The target is a baseplate assembly protein from Pseudomonadota.

Target sequence: MTGLNPDTGRAIDPRSDEYVILSATDVLTTPIGSRVMLRAYGSHLSDLVDQPNTPITRQRLYGATALALLLWHRASRLKSVRLVGEGSSAELQLDLVRTDLPRPRALSMSLPLRAVATRH

Starting minibinder sequence: GPEEELFKEDLEDGKVILEYLKYLKESKDPEDRRLWKKRAKKLKKAFKERFPKFKEEFKDFEKEIDEFIQ

The predicted pose of the binder on its target:
Amino acid sequence: MTGLNPDTGRAIDPRSDEYVILSATDVLTTPIGSRVMLRAYGSHLSDLVDQPNTPITRQRLYGATALALLLWHRASRLKSVRLVGEGSSAELQLDLVRTDLPRPRALSMSLPLRAVATRH
Amino acid sequence: GPEEELFKEDLEDGKVILEYLKYLKESKDPEDRRLWKKRAKKLKKAFKERFPKFKEEFKDFEKEIDEFIQ
């Protein structure tokens, strides 16, 4: 999955921001248990985004995101996560720090909640 | 320096993660209850692998994780 651009089919430079965003997206949008040979891979986000938008739900979203990236995305560290927007336009906005380069570098990405809510 | 600041931020995140794992342990969903212990062990391992220079600073949180697993 992470090695080819899904739109063009060309190899993606593993040092590029594009690669980091694609690999982080894969971790966060893969429900835990959905990979047969690696059932622990992924995140709990798909179950959490359906819960009411309360302070405790937001804290759990942060914890689930931080854990998933800590375990499965060593190229970066989570700096912040924010839930923005409402309804069909809701997104998780993430600020990351890349730690796989000679100098640490900030990187921001967004993840539509529809992308994590693809269960069933 | 910048490495120490990243460790301190990740240690704060670790405490939030542990609270999330406590939620999984007590969840009404049996799938969640099945995952918490293995993920707690992985959290501990990930900290040791990512922050070997901060082994002493991690020691108190490591004990907290170990007590949670037991």

All structures and binding changes here are computed by a predictive model, not measured.

Do the binder mutations V16A, R39Y, K42M and K53N strengthen its hold? V16 touches target Y62, R39 meets target I32 and L67, K42 meets target L71, and loop residue K53 has no steady partner.

Prediction: Yes, modelled binding strengthens, and this variant becomes the baseline. On the second helix, Y39 adds contacts with target A40, H44 and L71, including a hydrogen bond to the A40 backbone, while M42 adds target W72. Uncharged side chains probably suit this largely nonpolar surface, though no mutation is tested alone.

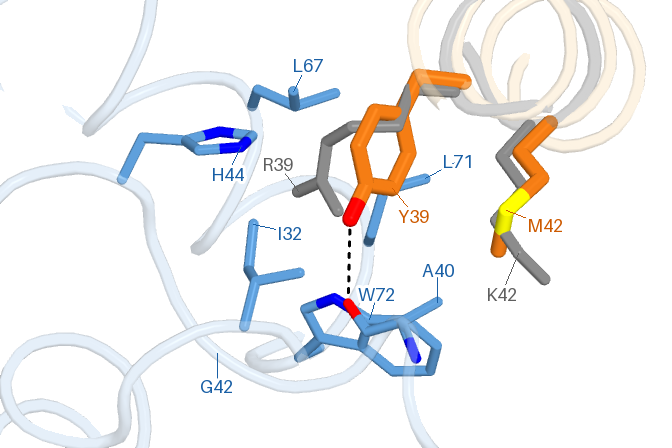
R39Y and K42M near target A40, L71 and W72, with old side chains gray, new ones orange and target residues blue. Only one of the repeated predictions is pictured each time, with dashes for its possible hydrogen bonds; the text follows the consensus of the predictions, so the two can differ.

What would you anticipate from D13E, Y20M and R50Y? D13 hydrogen-bonds to target Y62, Y20 to target H44, and R50 to the backbone of target L70.

Prediction: A steep decline in expected binding. The binder cannot be placed reliably, so contacts offer no explanation.

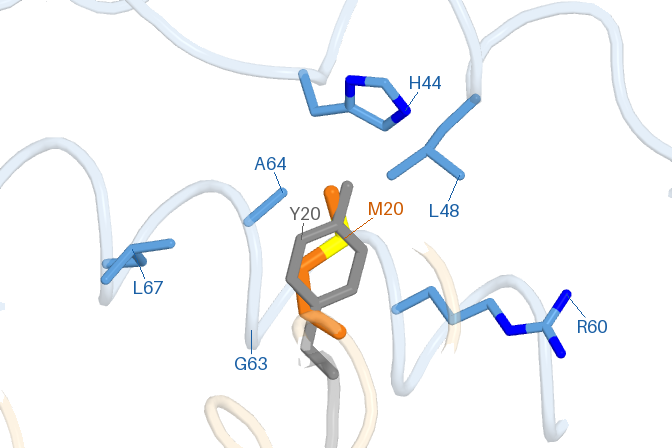
Y20M near target H44, G63, A64 and L67.

True or false: Y20F costs some binding. On the first helix, Y20 lies against target R60, G63, A64 and L67 and hydrogen-bonds to H44.

Prediction: False; computed binding improves, and Y20F joins the baseline. F20 keeps the ring's contacts without the hydrogen bond, suggesting that burying the hydroxyl costs more than that bond repays.

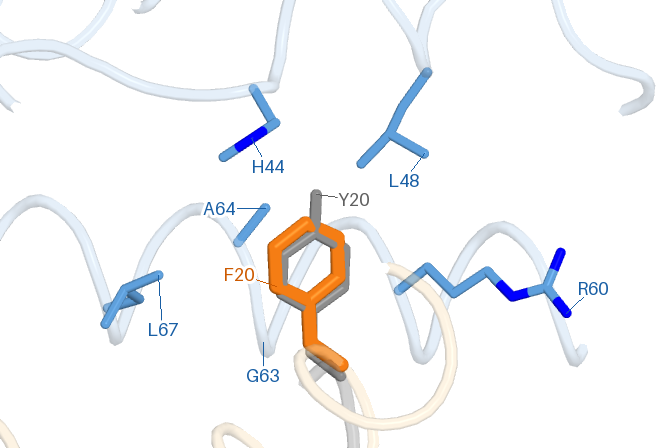
Y20F among target H44, R60, G63, A64 and L67.

How would you characterise R50E? Binder R50 sits near another positive charge, target R74.

Prediction: Greatly impaired binding in the model. E50 forms salt bridges with target R74 and R77, but binder E9 loses its bridge to R77 and binder D13 loses target Y62. The new acid may compete for R77 and unsettle the first helix.

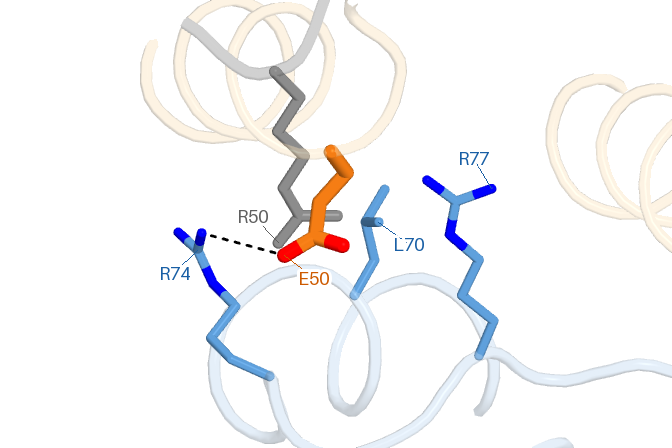
R50E beside target L70, R74 and R77.

Does Y23F tighten the hold? Y23 rests against target L48 and R60 and hydrogen-bonds to target Q51.

Prediction: No, predicted binding weakens. F23 retains only R60, and binder D32 and Y39 lose contacts with target H44. Unlike the hydroxyl at position 20, this one appears to anchor its ring usefully.

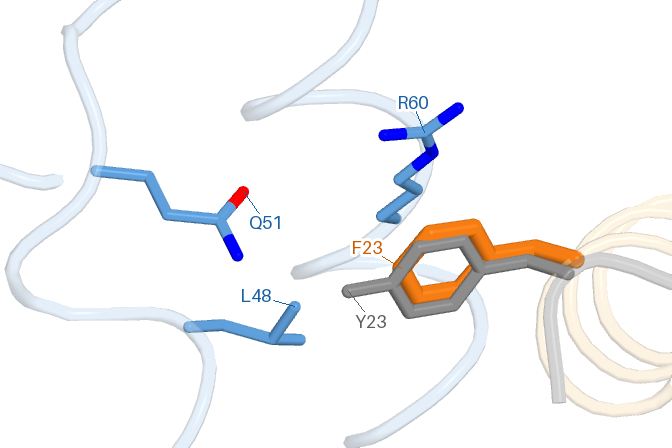
Y23F beside target L48, Q51 and R60.

What would you expect from D10F, D13E, F20E and D32E? D10 and D13 pair with target R77, F20 covers target G63 and A64, and D32 hydrogen-bonds to target H44.

Prediction: A large computed decline, with no dependable arrangement of the complex. A charge in the ring's nonpolar site is one plausible cause.

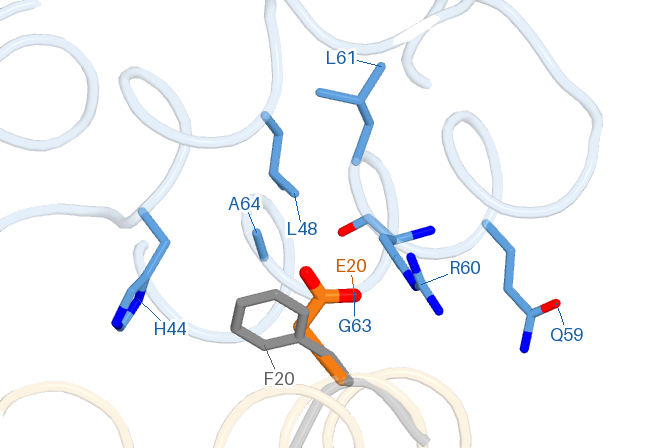
F20E, overlaid on the baseline pose, near target H44, R60 and A64.

True or false: E9D, I17W, F20M and L24Y sacrifice binding. E9 pairs with target R77 and K79, I17 touches target A66, L67 and L70, and F20 and L24 both meet target H44.

Prediction: True, much of the predicted binding is lost, and the binder's position is uncertain. Bulkier residues at 17 and 24 might crowd the interface, and losing the F20 ring may contribute.

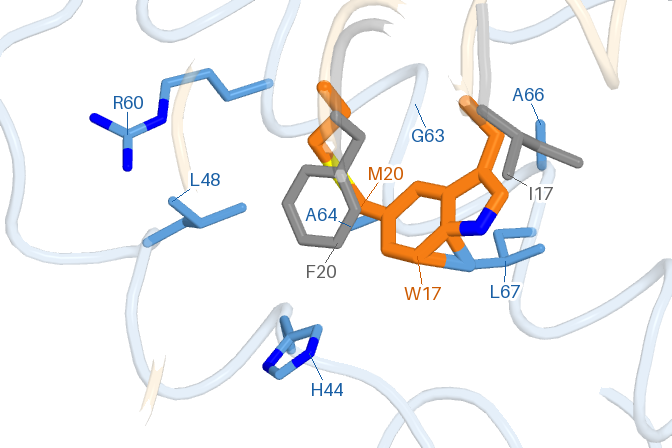
F20M and I17W near target H44, G63, A66 and L67.

How does binding fare with L6I, E9A, F20M and D32S? L6 grazes target R77, E9 bridges to it, and F20 and D32 contact target H44.

Prediction: Modelled binding is severely impaired. M20 touches only target G63, A9 loses the salt bridges, and I6 and S32 have no steady partners. Methionine seems a poor substitute for a flat ring, although the lost polar contacts could also matter.

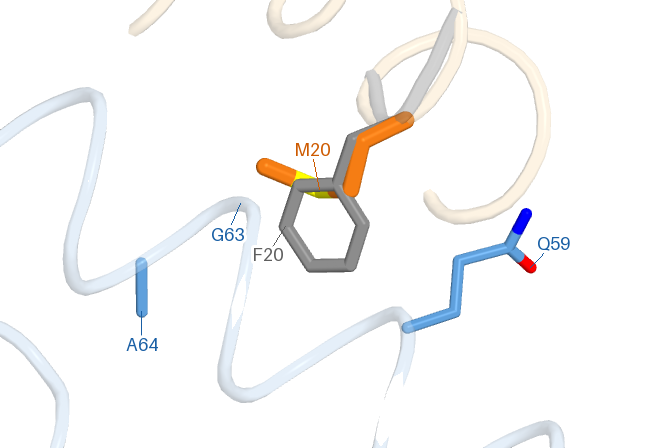
F20M near target Q59, G63 and A64, with the old binder overlaid on the new pose.

Does F20D alone strengthen binding? F20 spans target H44, R60, G63, A64 and L67.

Prediction: No, expected binding is far weaker, and no trustworthy pose emerges. Short, charged aspartate probably cannot fill the site and is costly to shield from water.

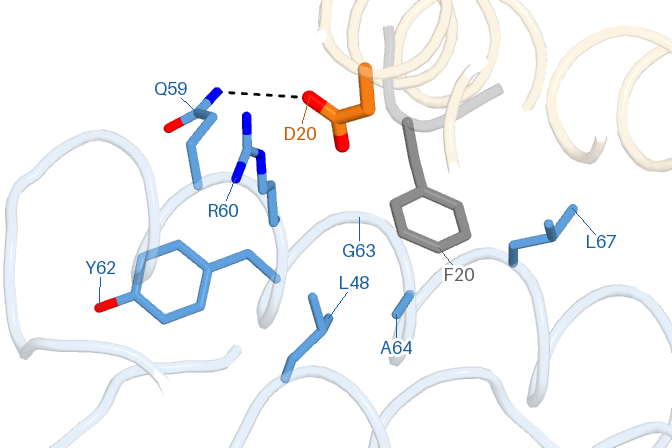
F20D near target R60, G63, A64 and L67.

What would follow from F20L, Y23I, Y39H and M42V? F20 and Y23 share target R60, while Y39 and M42 share target L71.

Prediction: A sharp predicted decline, with the binding geometry unresolved. All the replacements are smaller, so they may leave gaps along both helices.

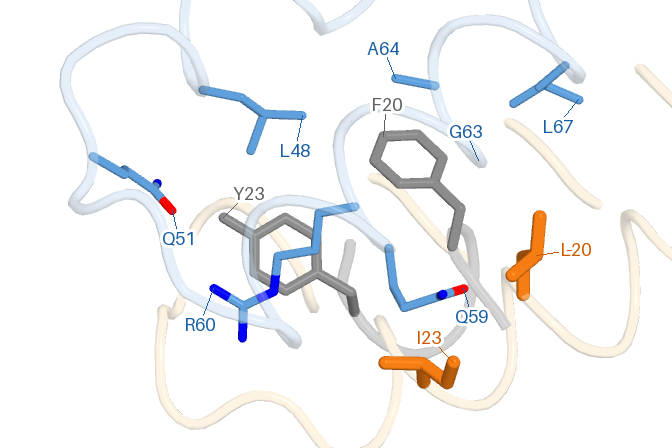
F20L and Y23I near target L48, Q51, R60 and L67.

True or false: D10A, L24Y and L35M reduce binding. D10 pairs with target R77, L24 touches target H44, and L35 brushes target I32.

Prediction: True, computed binding drops greatly, with no reliable structure to show why. L24Y appears in an earlier losing variant too, but never alone.

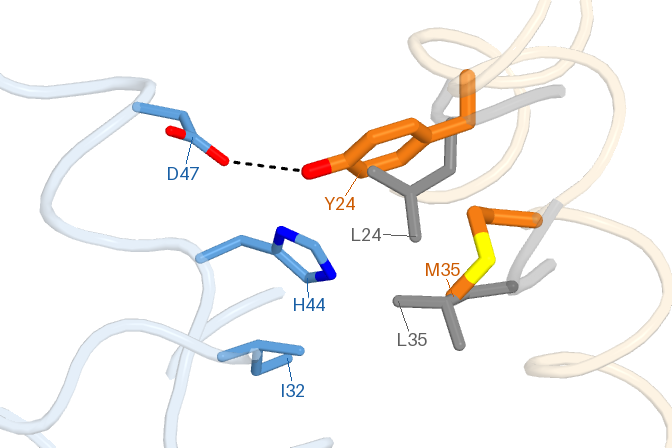
L24Y and L35M near target I32, H44 and D47.

How would you describe the effect of F20H, M42G and R50F? F20 covers target G63, A64 and L67, M42 rests on target L71 and W72, and R50 lies near target R74.

Prediction: Heavily impaired binding is expected, and the binder finds no clear placement. A more polar ring at 20 and no side chain at 42 could undermine both nonpolar patches.

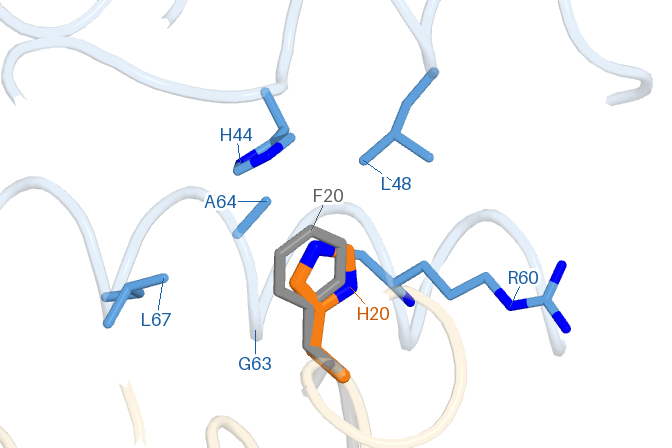
F20H, overlaid on the baseline pose, near target H44, R60 and L67.

Do E9Y, D13L, Y23F and R50Y strengthen the hold? E9 and D13 pair with target R77, Y23 bonds to target Q51, and R50 neighbours target R74.

Prediction: No, modelled binding gets much weaker. Y50 hydrogen-bonds to target R74, but both acids' salt bridges disappear, as do the hydrogen bonds to target Y62 and Q51. The new contacts apparently cannot replace these polar anchors.

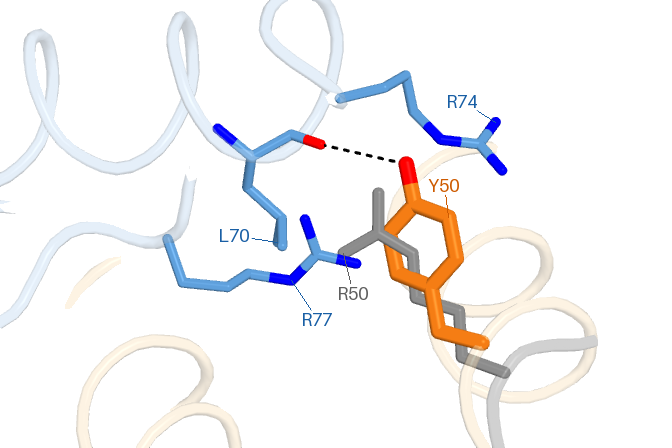
R50Y beside target L70, R74 and R77.

What would you anticipate from I17L, E19D, F20Y and R50K? I17 and F20 share target L67, E19 grazes target Q59, and R50 sits near target R74.

Prediction: A steep computed decline, with the pose in doubt. F20Y reverses an earlier gain, which may explain part of the loss.

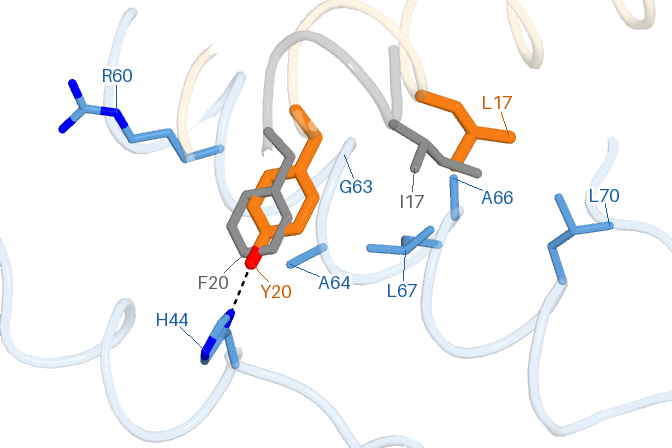
F20Y and I17L near target H44, A66, L67 and L70.

True or false: D10T, A16V and A46V cost some binding. D10 forms a salt bridge with target R77, A16 touches target Y62, and A46 touches target L70.

Prediction: False; predicted binding improves, and all three join the baseline. T10 gives up the salt bridge, while the restored V16 and the new V46 keep the same partners. Valines may fill these spaces better than alanines, though no mutation is isolated.

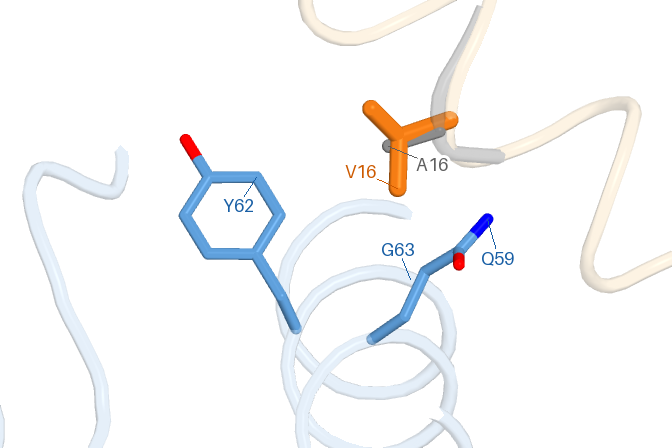
A16V near target Q59, Y62 and G63.

How would you characterise V16W, I17L, L43M and R50Y? V16 meets target Y62, I17 touches target A66, L67 and L70, L43 brushes target L70 and L71, and R50 hydrogen-bonds to the L70 backbone.

Prediction: Severely impaired binding in the model, without a dependable structure. Tryptophan may be too bulky, but I17L and R50Y also recur in losing variants, so the cause is unclear.

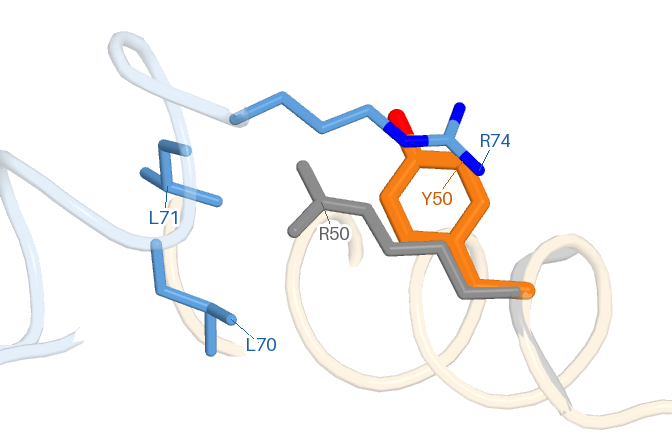
R50Y, overlaid on the baseline pose, near target L70, L71 and R74.

The best design carries D10T, Y20F, R39Y, K42M, A46V and K53N, and is predicted to bind far better than the start.

Final minibinder sequence: GPEEELFKETLEDGKVILEFLKYLKESKDPEDRRLWKKYAKMLKKVFKERFPNFKEEFKDFEKEIDEFIQ

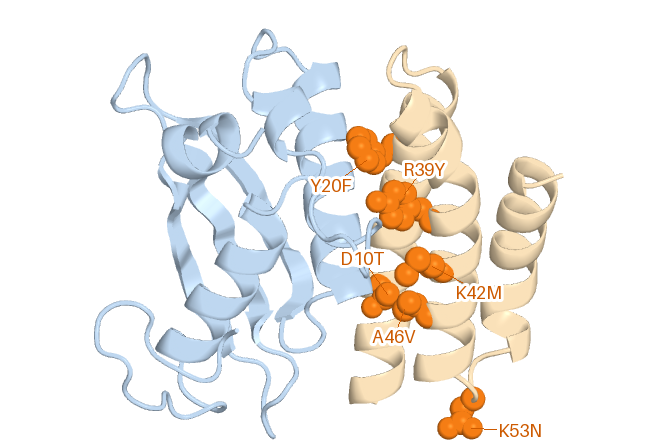
The final complex, with the target pale blue, the binder pale orange and side chains that differ from the start as orange spheres.

On the binder's first helix, the predictions favor phenylalanine at 20 against target G63, A64 and L67, and tyrosine at 23 bonding to target Q51. Both choices are supported by single mutations. Less direct evidence favors keeping nonpolar V16, I17 and L24, with acids at 9 and 13 facing target R77.

On the second helix, they favor Y39, M42 and V46 together over target L67, L70, L71 and W72, with arginine kept at 50 despite the nearby positive charge. They argue against acids at 20 or 50 and removing the hydroxyl at 23, and more tentatively against shrinking the central nonpolar residues or adding bulky rings at 16, 17 or 24.